# Mutating a minibinder against Naegleria Arp2/3 subunit 5

The target was actin-related protein 2/3 complex subunit 5 from Naegleria.

Target sequence: MSDDSEFLKQIQERDSAVKSLVSSQKYTDALKKALENPPLAAKNKETKKKSADVVATVLLNTKESDIQKSVDALDIEELDILMKYIYRCLESGELDSKPLFKWHEKVLEKSGMGSIVRVLTERRNL

Starting binder sequence: MSDEELEERIELAERILKIFQYKMSSLKIDDPELIKYLKKIIKFLKRALKRLKEIRRRREKEEEEQ

Folding the sequences together gives this model.
Amino acid sequence: MSDDSEFLKQIQERDSAVKSLVSSQKYTDALKKALENPPLAAKNKETKKKSADVVATVLLNTKESDIQKSVDALDIEELDILMKYIYRCLESGELDSKPLFKWHEKVLEKSGMGSIVRVLTERRNL
Amino acid sequence: MSDEELEERIELAERILKIFQYKMSSLKIDDPELIKYLKKIIKFLKRALKRLKEIRRRREKEEEEQ
């Protein structure tokens, strides 16, 4: 049996915290919280999907004028994790792509085209 | 970089390229700056993919000659 139970518990705790932070319009704090402990080692695809949904909540509810502020607060590891989630969300087709492209643009402005190369060369995916 | 890693990178680059091409063609985006941005990314991904495939082709030739 896959042992994703600890990942799922952490994701539920993050989901609760993220929703509270978004409702308080603390988008940068919500984003940083959502990016914690990415379940790269999770064995079940649903576990990774649940984690991606937590991130999507932040991306879709952040006011466009606040995207830059949130991106500016991220370090390079956080930016790379965020980029992996953006590609996953784009691939799923479940979400509006226009906000996702705006996030992608802002991440690249800060990290450079090198972030695409790093995502392409990293073995572990979300 | 192993041959398995190279193949994984090619597959990932192909998926990302297809996502951007499909979304750009299927969404009626009328923001010219966003369109310009998307075309830039597609062009970059095509170049990266071409380079990765050339590396794979060279490795396949070297293996056949041994």

Every structure and every change in binding described here was predicted, not measured.

## 1. Ala13Gly and Phe20Pro

The first step put Ala13Gly and Phe20Pro into the binder's first helix, and the pair was predicted to be harmful. Ala13 had rested against the target's Leu120, and Phe20 among its Tyr87, Leu90, Phe101 and His104. Afterwards the binder could not be placed reliably. Glycine and proline both tend to destabilize helices, so either may have contributed. The starting design stayed.

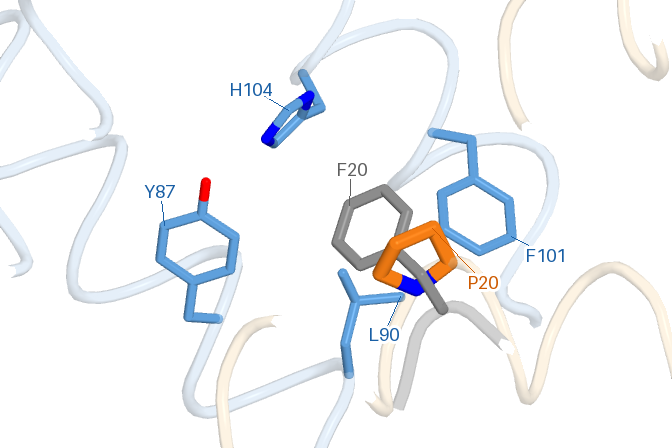
Phe20Pro laid onto the earlier pose near target Tyr87, Leu90, Phe101 and His104, with the old side chain gray, the new one orange and target residues blue. Each close-up shows one of several predicted models, with close polar atoms joined by dashes; the text goes by what most predictions agree on, which may be fewer bonds.

## 2. Glu33Arg and Tyr37His

Over in the second helix, Glu33Arg with Tyr37His was predicted to be helpful. Glu33 had lacked a stable partner, whereas Arg33 formed salt bridges with the target's Glu105 and Glu109, despite the positive Lys106 nearby. His37 gave up tyrosine's hydrogen bonds to the target backbone, but still bonded to His104 and lay against Glu105 and Leu108. Either the charge pairing or the smaller ring could have mattered, and both mutations were carried forward.

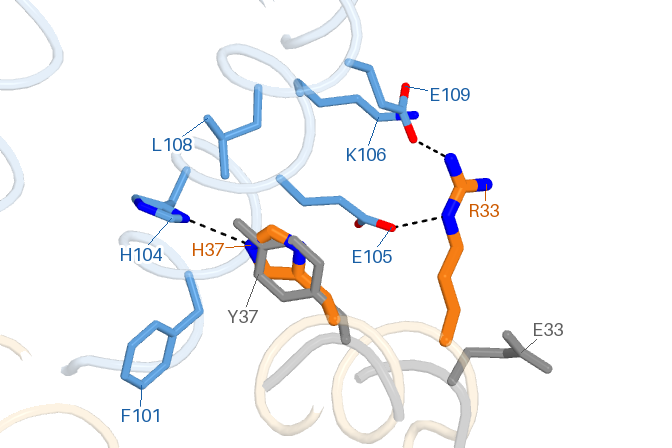
Tyr37His and Glu33Arg beside target His104, Glu105, Lys106, Leu108 and Glu109.

## 3. Lys23Val and His37Leu

Next came Lys23Val and His37Leu, a combination predicted to be very harmful. Lys23 had hydrogen-bonded to the target's Ser97, and His37 to its His104. Neither new side chain could make such a bond, which offered a possible reason, though there was no trustworthy complex to inspect. Both were dropped.

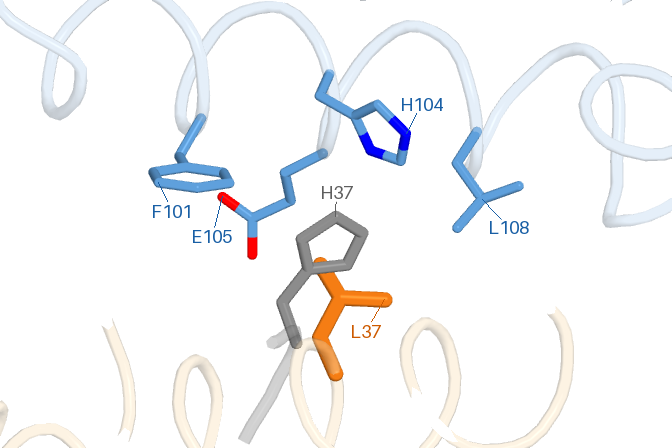
His37Leu with target Phe101, His104, Glu105 and Leu108.

## 4. Glu5Trp and Phe20Gln

Glu5Trp together with Phe20Gln was predicted to do great harm, and neither was kept. Tryptophan could not preserve Glu5's salt bridge to the target's Arg123, and glutamine put a polar amide where a ring had met a largely hydrophobic patch. The binder's position became uncertain, and the two losses could not be separated.

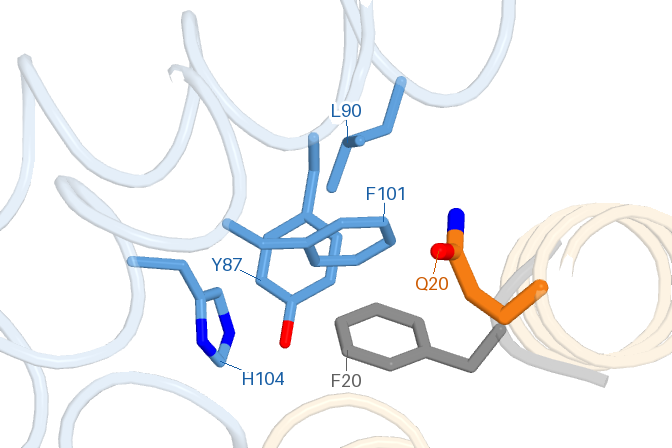
Phe20Gln among target Tyr87, Leu90, Phe101 and His104.

## 5. Leu12Phe

A single mutation, Leu12Phe, was predicted to be helpful. Leucine had touched only Leu120 on the target, while phenylalanine reached Tyr87 and Val119 as well. Elsewhere, the binder's Leu34 settled against the target's Lys102. The larger ring probably covered hydrophobic surface that leucine had left open. This became the best design so far.

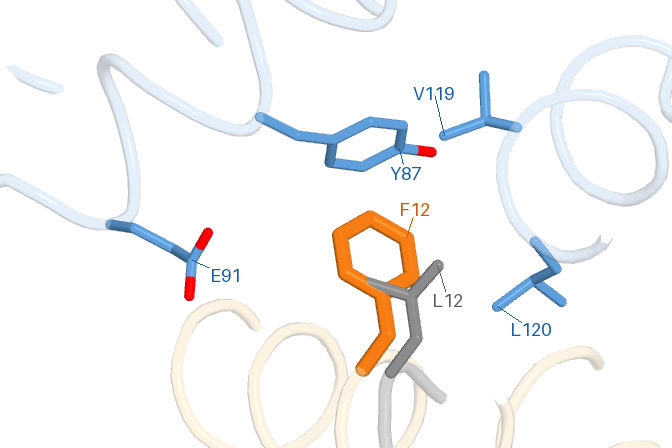
Leu12Phe near target Tyr87, Glu91, Val119 and Leu120.

## 6. Lys23Glu

Reversing a charge with Lys23Glu was predicted to help, and the mutation was retained. Like lysine, glutamate hydrogen-bonded to the target's Ser97 and leaned on Phe101. It lost some packing against Ser97, and the binder's Phe20 drew away from the target's Leu90. These contacts did not explain the gain.

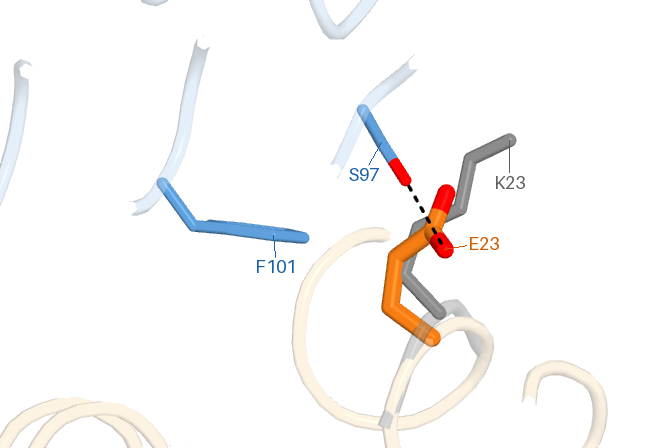
Lys23Glu next to target Ser97 and Phe101.

## 7. Phe20Leu

What about Phe20Leu on its own? It was predicted to be very harmful. The ring had been nestled against the target's Tyr87, Phe101 and His104, and with leucine no dependable arrangement of the two proteins emerged. Because nothing else was mutated, this step suggested that being hydrophobic was not enough here: those aromatic neighbours seemed to need phenylalanine's size and flat face. Phe20 stayed.

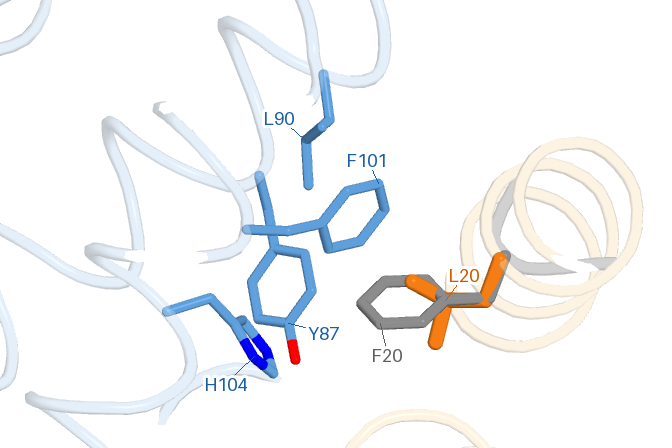
Phe20Leu facing target Tyr87, Leu90, Phe101 and His104.

## 8. Lys28Tyr and Leu38Val

This step paired Lys28Tyr in the binder's loop with Leu38Val in its second helix, and was predicted to be harmful. Position 28 only grazed the target's Lys98 with either side chain, and Val38 met its Phe101 as leucine had. Valine's weaker preference for helices might have played a part, but the contacts gave no clear cause. The pair was set aside.

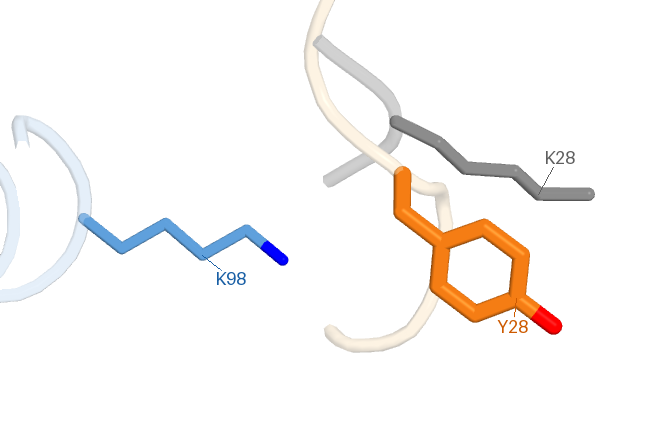
Lys28Tyr alongside target Lys98.

## 9. Phe20Ile and Leu27Met

For Phe20Ile with Leu27Met, the predicted harm was large. Ile20 held on to the target's Phe101 but lost Tyr87 and His104, while Met27 lost leucine's faint touch on the target's Ser97. New contacts elsewhere, including a hydrogen bond from the binder's Arg9 to the backbone of the target's Thr121, evidently did not compensate. Step 7 made the missing ring the likelier cause, and neither mutation went forward.

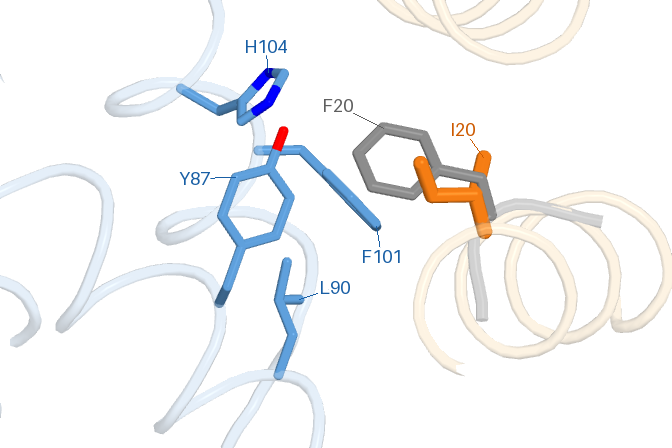
Phe20Ile with target Tyr87, Leu90, Phe101 and His104.

## 10. Arg15Lys and Lys28His

Arg15Lys and Lys28His were jointly predicted to be very harmful, and were discarded. Lys15 kept the salt bridge to the target's Glu91, and His28 gained a backbone hydrogen bond with its Lys98. Other packing shifted both ways, with the binder's Glu5 easing off the target's Arg123, for example, and its Leu27 meeting the target's Phe101. Nothing there accounted for so large a setback. Notice that preserving a salt bridge did not guarantee the outcome.

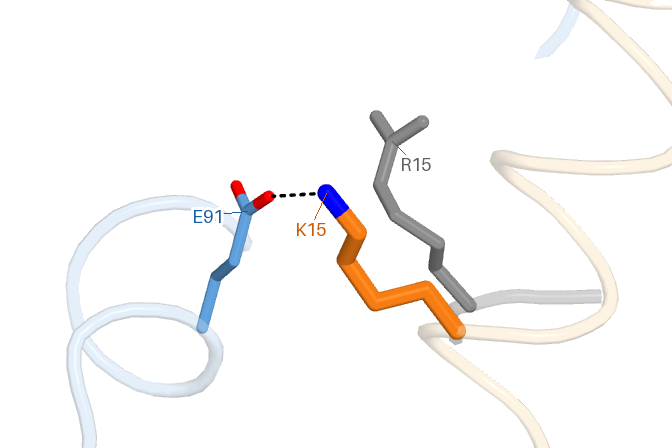
Arg15Lys opposite target Glu91.

## 11. Arg9Met and Ile41Val

Then came Arg9Met and Ile41Val, which were predicted to be helpful and entered the best design so far. Met9 lay against the target's Thr121, as arginine had. Val41 kept the target's His104 but no longer reached Leu108, Met113 or Ile116, so the design improved while shedding contacts. Valine may have relieved crowding, or methionine may have suited its spot better than a charged residue, but neither idea was tested alone.

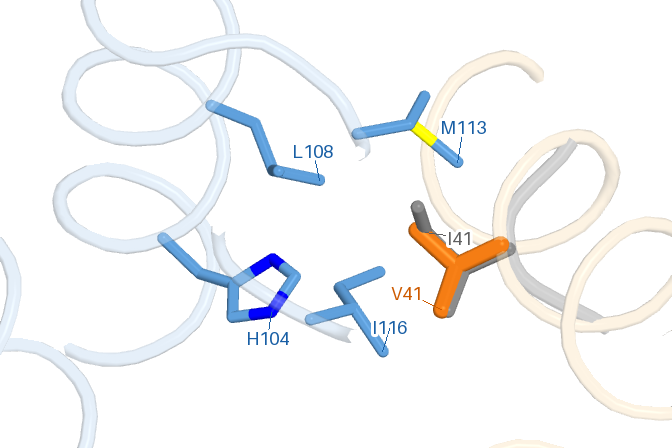
Ile41Val near target His104, Leu108, Met113 and Ile116.

## 12. Arg15Ala and Phe20Leu

Combining Arg15Ala with Phe20Leu was predicted to be severely harmful. Alanine gave up the salt bridge to the target's Glu91, and Leu20 retained the target's Phe101 without Tyr87 or His104. Since Phe20Leu had already been very costly alone, the price of that salt bridge remained unknown. Both mutations were left behind.

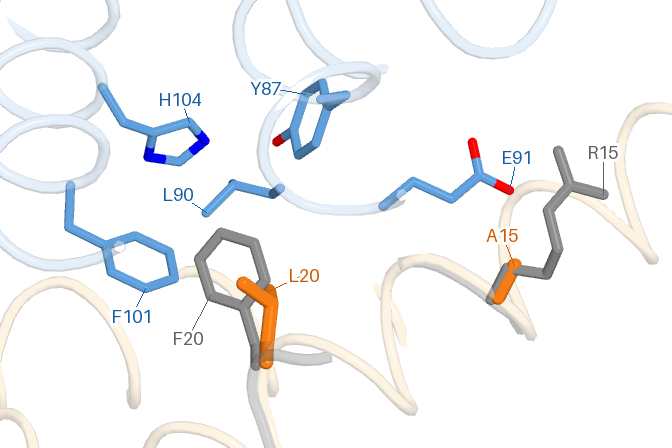
Phe20Leu and Arg15Ala beside target Tyr87, Leu90, Glu91, Phe101 and His104.

## 13. Ala13Thr and Ala48Phe

Two alanines were replaced through Ala13Thr and Ala48Phe, a step predicted to be helpful. Thr13, like alanine, only skimmed the target's Leu120. Position 48, however, went from having no lasting contact to resting on the target's Val117 and Leu120, and the binder's Val41 now reached the target's Ile116. Wider coverage of this hydrophobic helix was a plausible explanation, although Phe48 was never tested separately. Both mutations were kept.

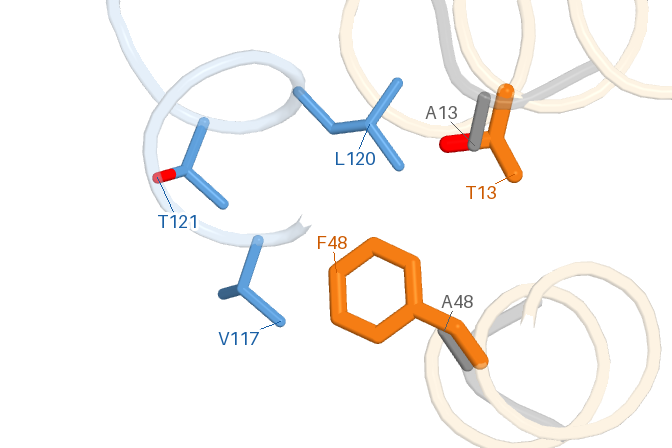
Ala48Phe and Ala13Thr with target Val117, Leu120 and Thr121.

## 14. Lys28Met and Phe44Gln

Harm was predicted for Lys28Met with Phe44Gln, so the best design so far stood. Phe44 had covered the target's Met113, Ile116 and Val117, whereas glutamine reached only Met113. Met28 lost a glancing contact with the target's Lys98. A polar amide probably suited that nonpolar surface poorly, though the loop mutation could have shared the blame.

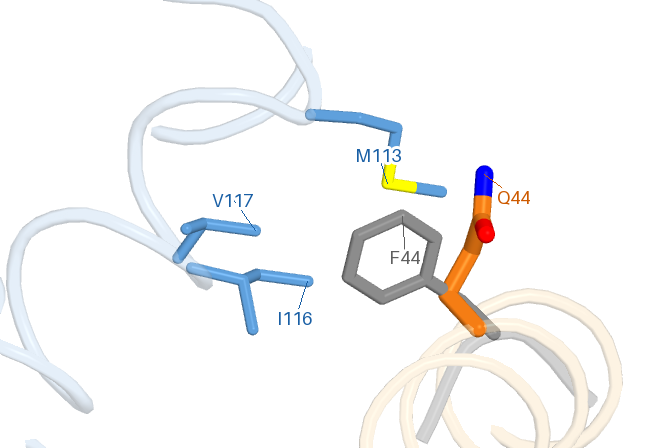
Phe44Gln facing target Met113, Ile116 and Val117.

## 15. Arg33Glu

Arg33Glu restored the starting residue and was predicted to be harmless, leaving the design about level. The salt bridges to the target's Glu105 and Glu109 disappeared, and only a light touch on Glu105 remained. Those bridges apparently added little, perhaps because water or the target's nearby Lys106 offset them. That hinted that Tyr37His had mattered more in step 2. With no gain from the swap, Arg33 stayed.

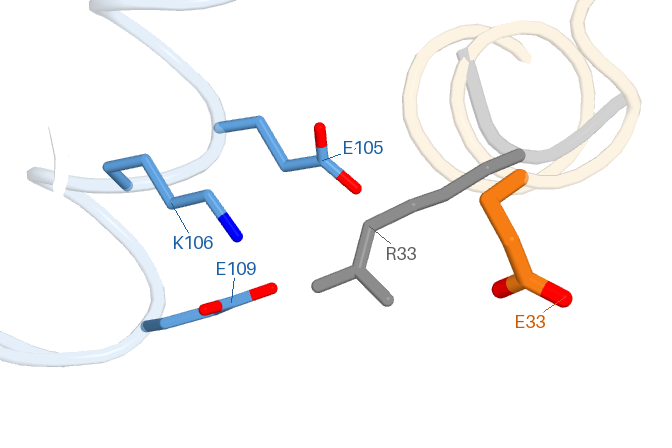
Arg33Glu near target Glu105, Lys106 and Glu109.

## 16. Ile16Met

With Ile16Met, the predicted effect was neutral. Both side chains sat against the target's Tyr87, and methionine traded the target's Glu91 for Leu90. The site seemed able to accommodate either a branched or a flexible hydrophobic residue of this size. Ile16 was retained.

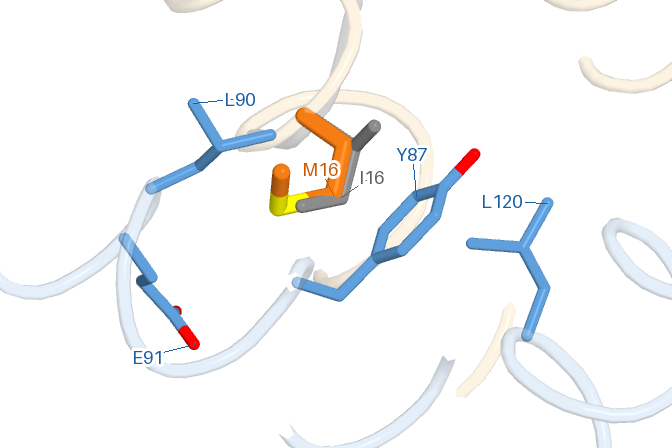
Ile16Met among target Tyr87, Leu90, Glu91 and Leu120.

## 17. Leu38Tyr

Leu38Tyr was predicted to be harmful and was not adopted. Tyrosine contacted the target's Phe101 just as leucine had, but the binder's Phe20 lost touch with the target's Leu90. The bulkier, more polar side chain may have disturbed the packing that positions 20 and 38 shared around Phe101.

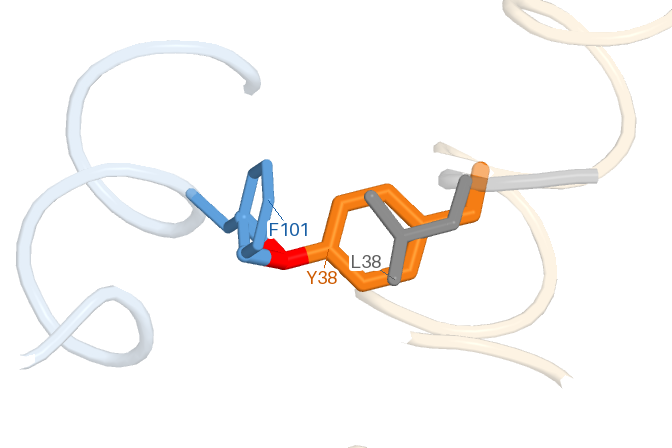
Leu38Tyr next to target Phe101.

## 18. Met9Gln and Arg33Lys

Met9Gln and Arg33Lys together were predicted to be harmless, but brought no advantage and were not kept. Gln9 still lay against the target's Thr121. Lys33 preserved the salt bridge to the target's Glu109 and touched Glu105 without pairing with its charge. Both positions appeared tolerant of these swaps.

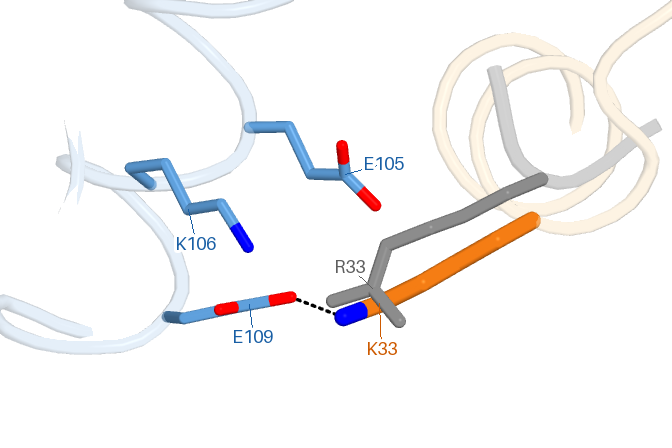
Arg33Lys beside target Glu105, Lys106 and Glu109.

## The resulting design and the target's preferences

The best design overall came from step 13 and was predicted to bind far better than the start. It carried Arg9Met, Leu12Phe, Ala13Thr, Lys23Glu, Glu33Arg, Tyr37His, Ile41Val and Ala48Phe, and its interface was modelled with confidence.

Final binder sequence: MSDEELEEMIEFTERILKIFQYEMSSLKIDDPRLIKHLKKVIKFLKRFLKRLKEIRRRREKEEEEQ

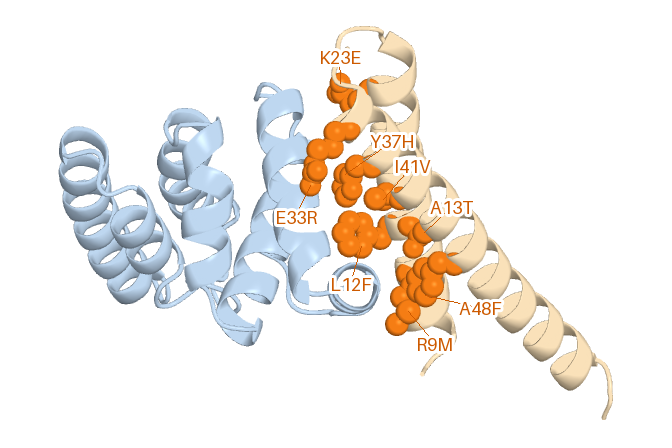
The whole final complex, with the target pale blue, the binder pale orange and side chains that differ from the start as orange spheres.

So what did this target want from a binder? Above all, the predictions favored aromatic rings on its hydrophobic surfaces. The clearest cases were the binder's Phe20, against the target's Leu90, Phe101 and His104, and its Phe12, against Val119 and Leu120. Evidence from paired mutations also supported Phe44 and Phe48 along the target helix from Met113 to Leu120. Among these rings, the binder did well with isoleucine or methionine at 16, leucine at 38 and valine at 41.

Around that core, the predictions favored polar partners: Glu23 for the target's Ser97, probably His37 for its His104, and, less certainly, Arg15 for its Glu91. Binder position 33 accepted either charge. What the predictions argued against was replacing Phe20, even with another hydrophobic residue, or putting tyrosine at 38. More tentatively, they discouraged helix-breaking residues in the first helix, a polar residue at 44, and removing the hydrogen-bonding side chains at 23 and 37 together.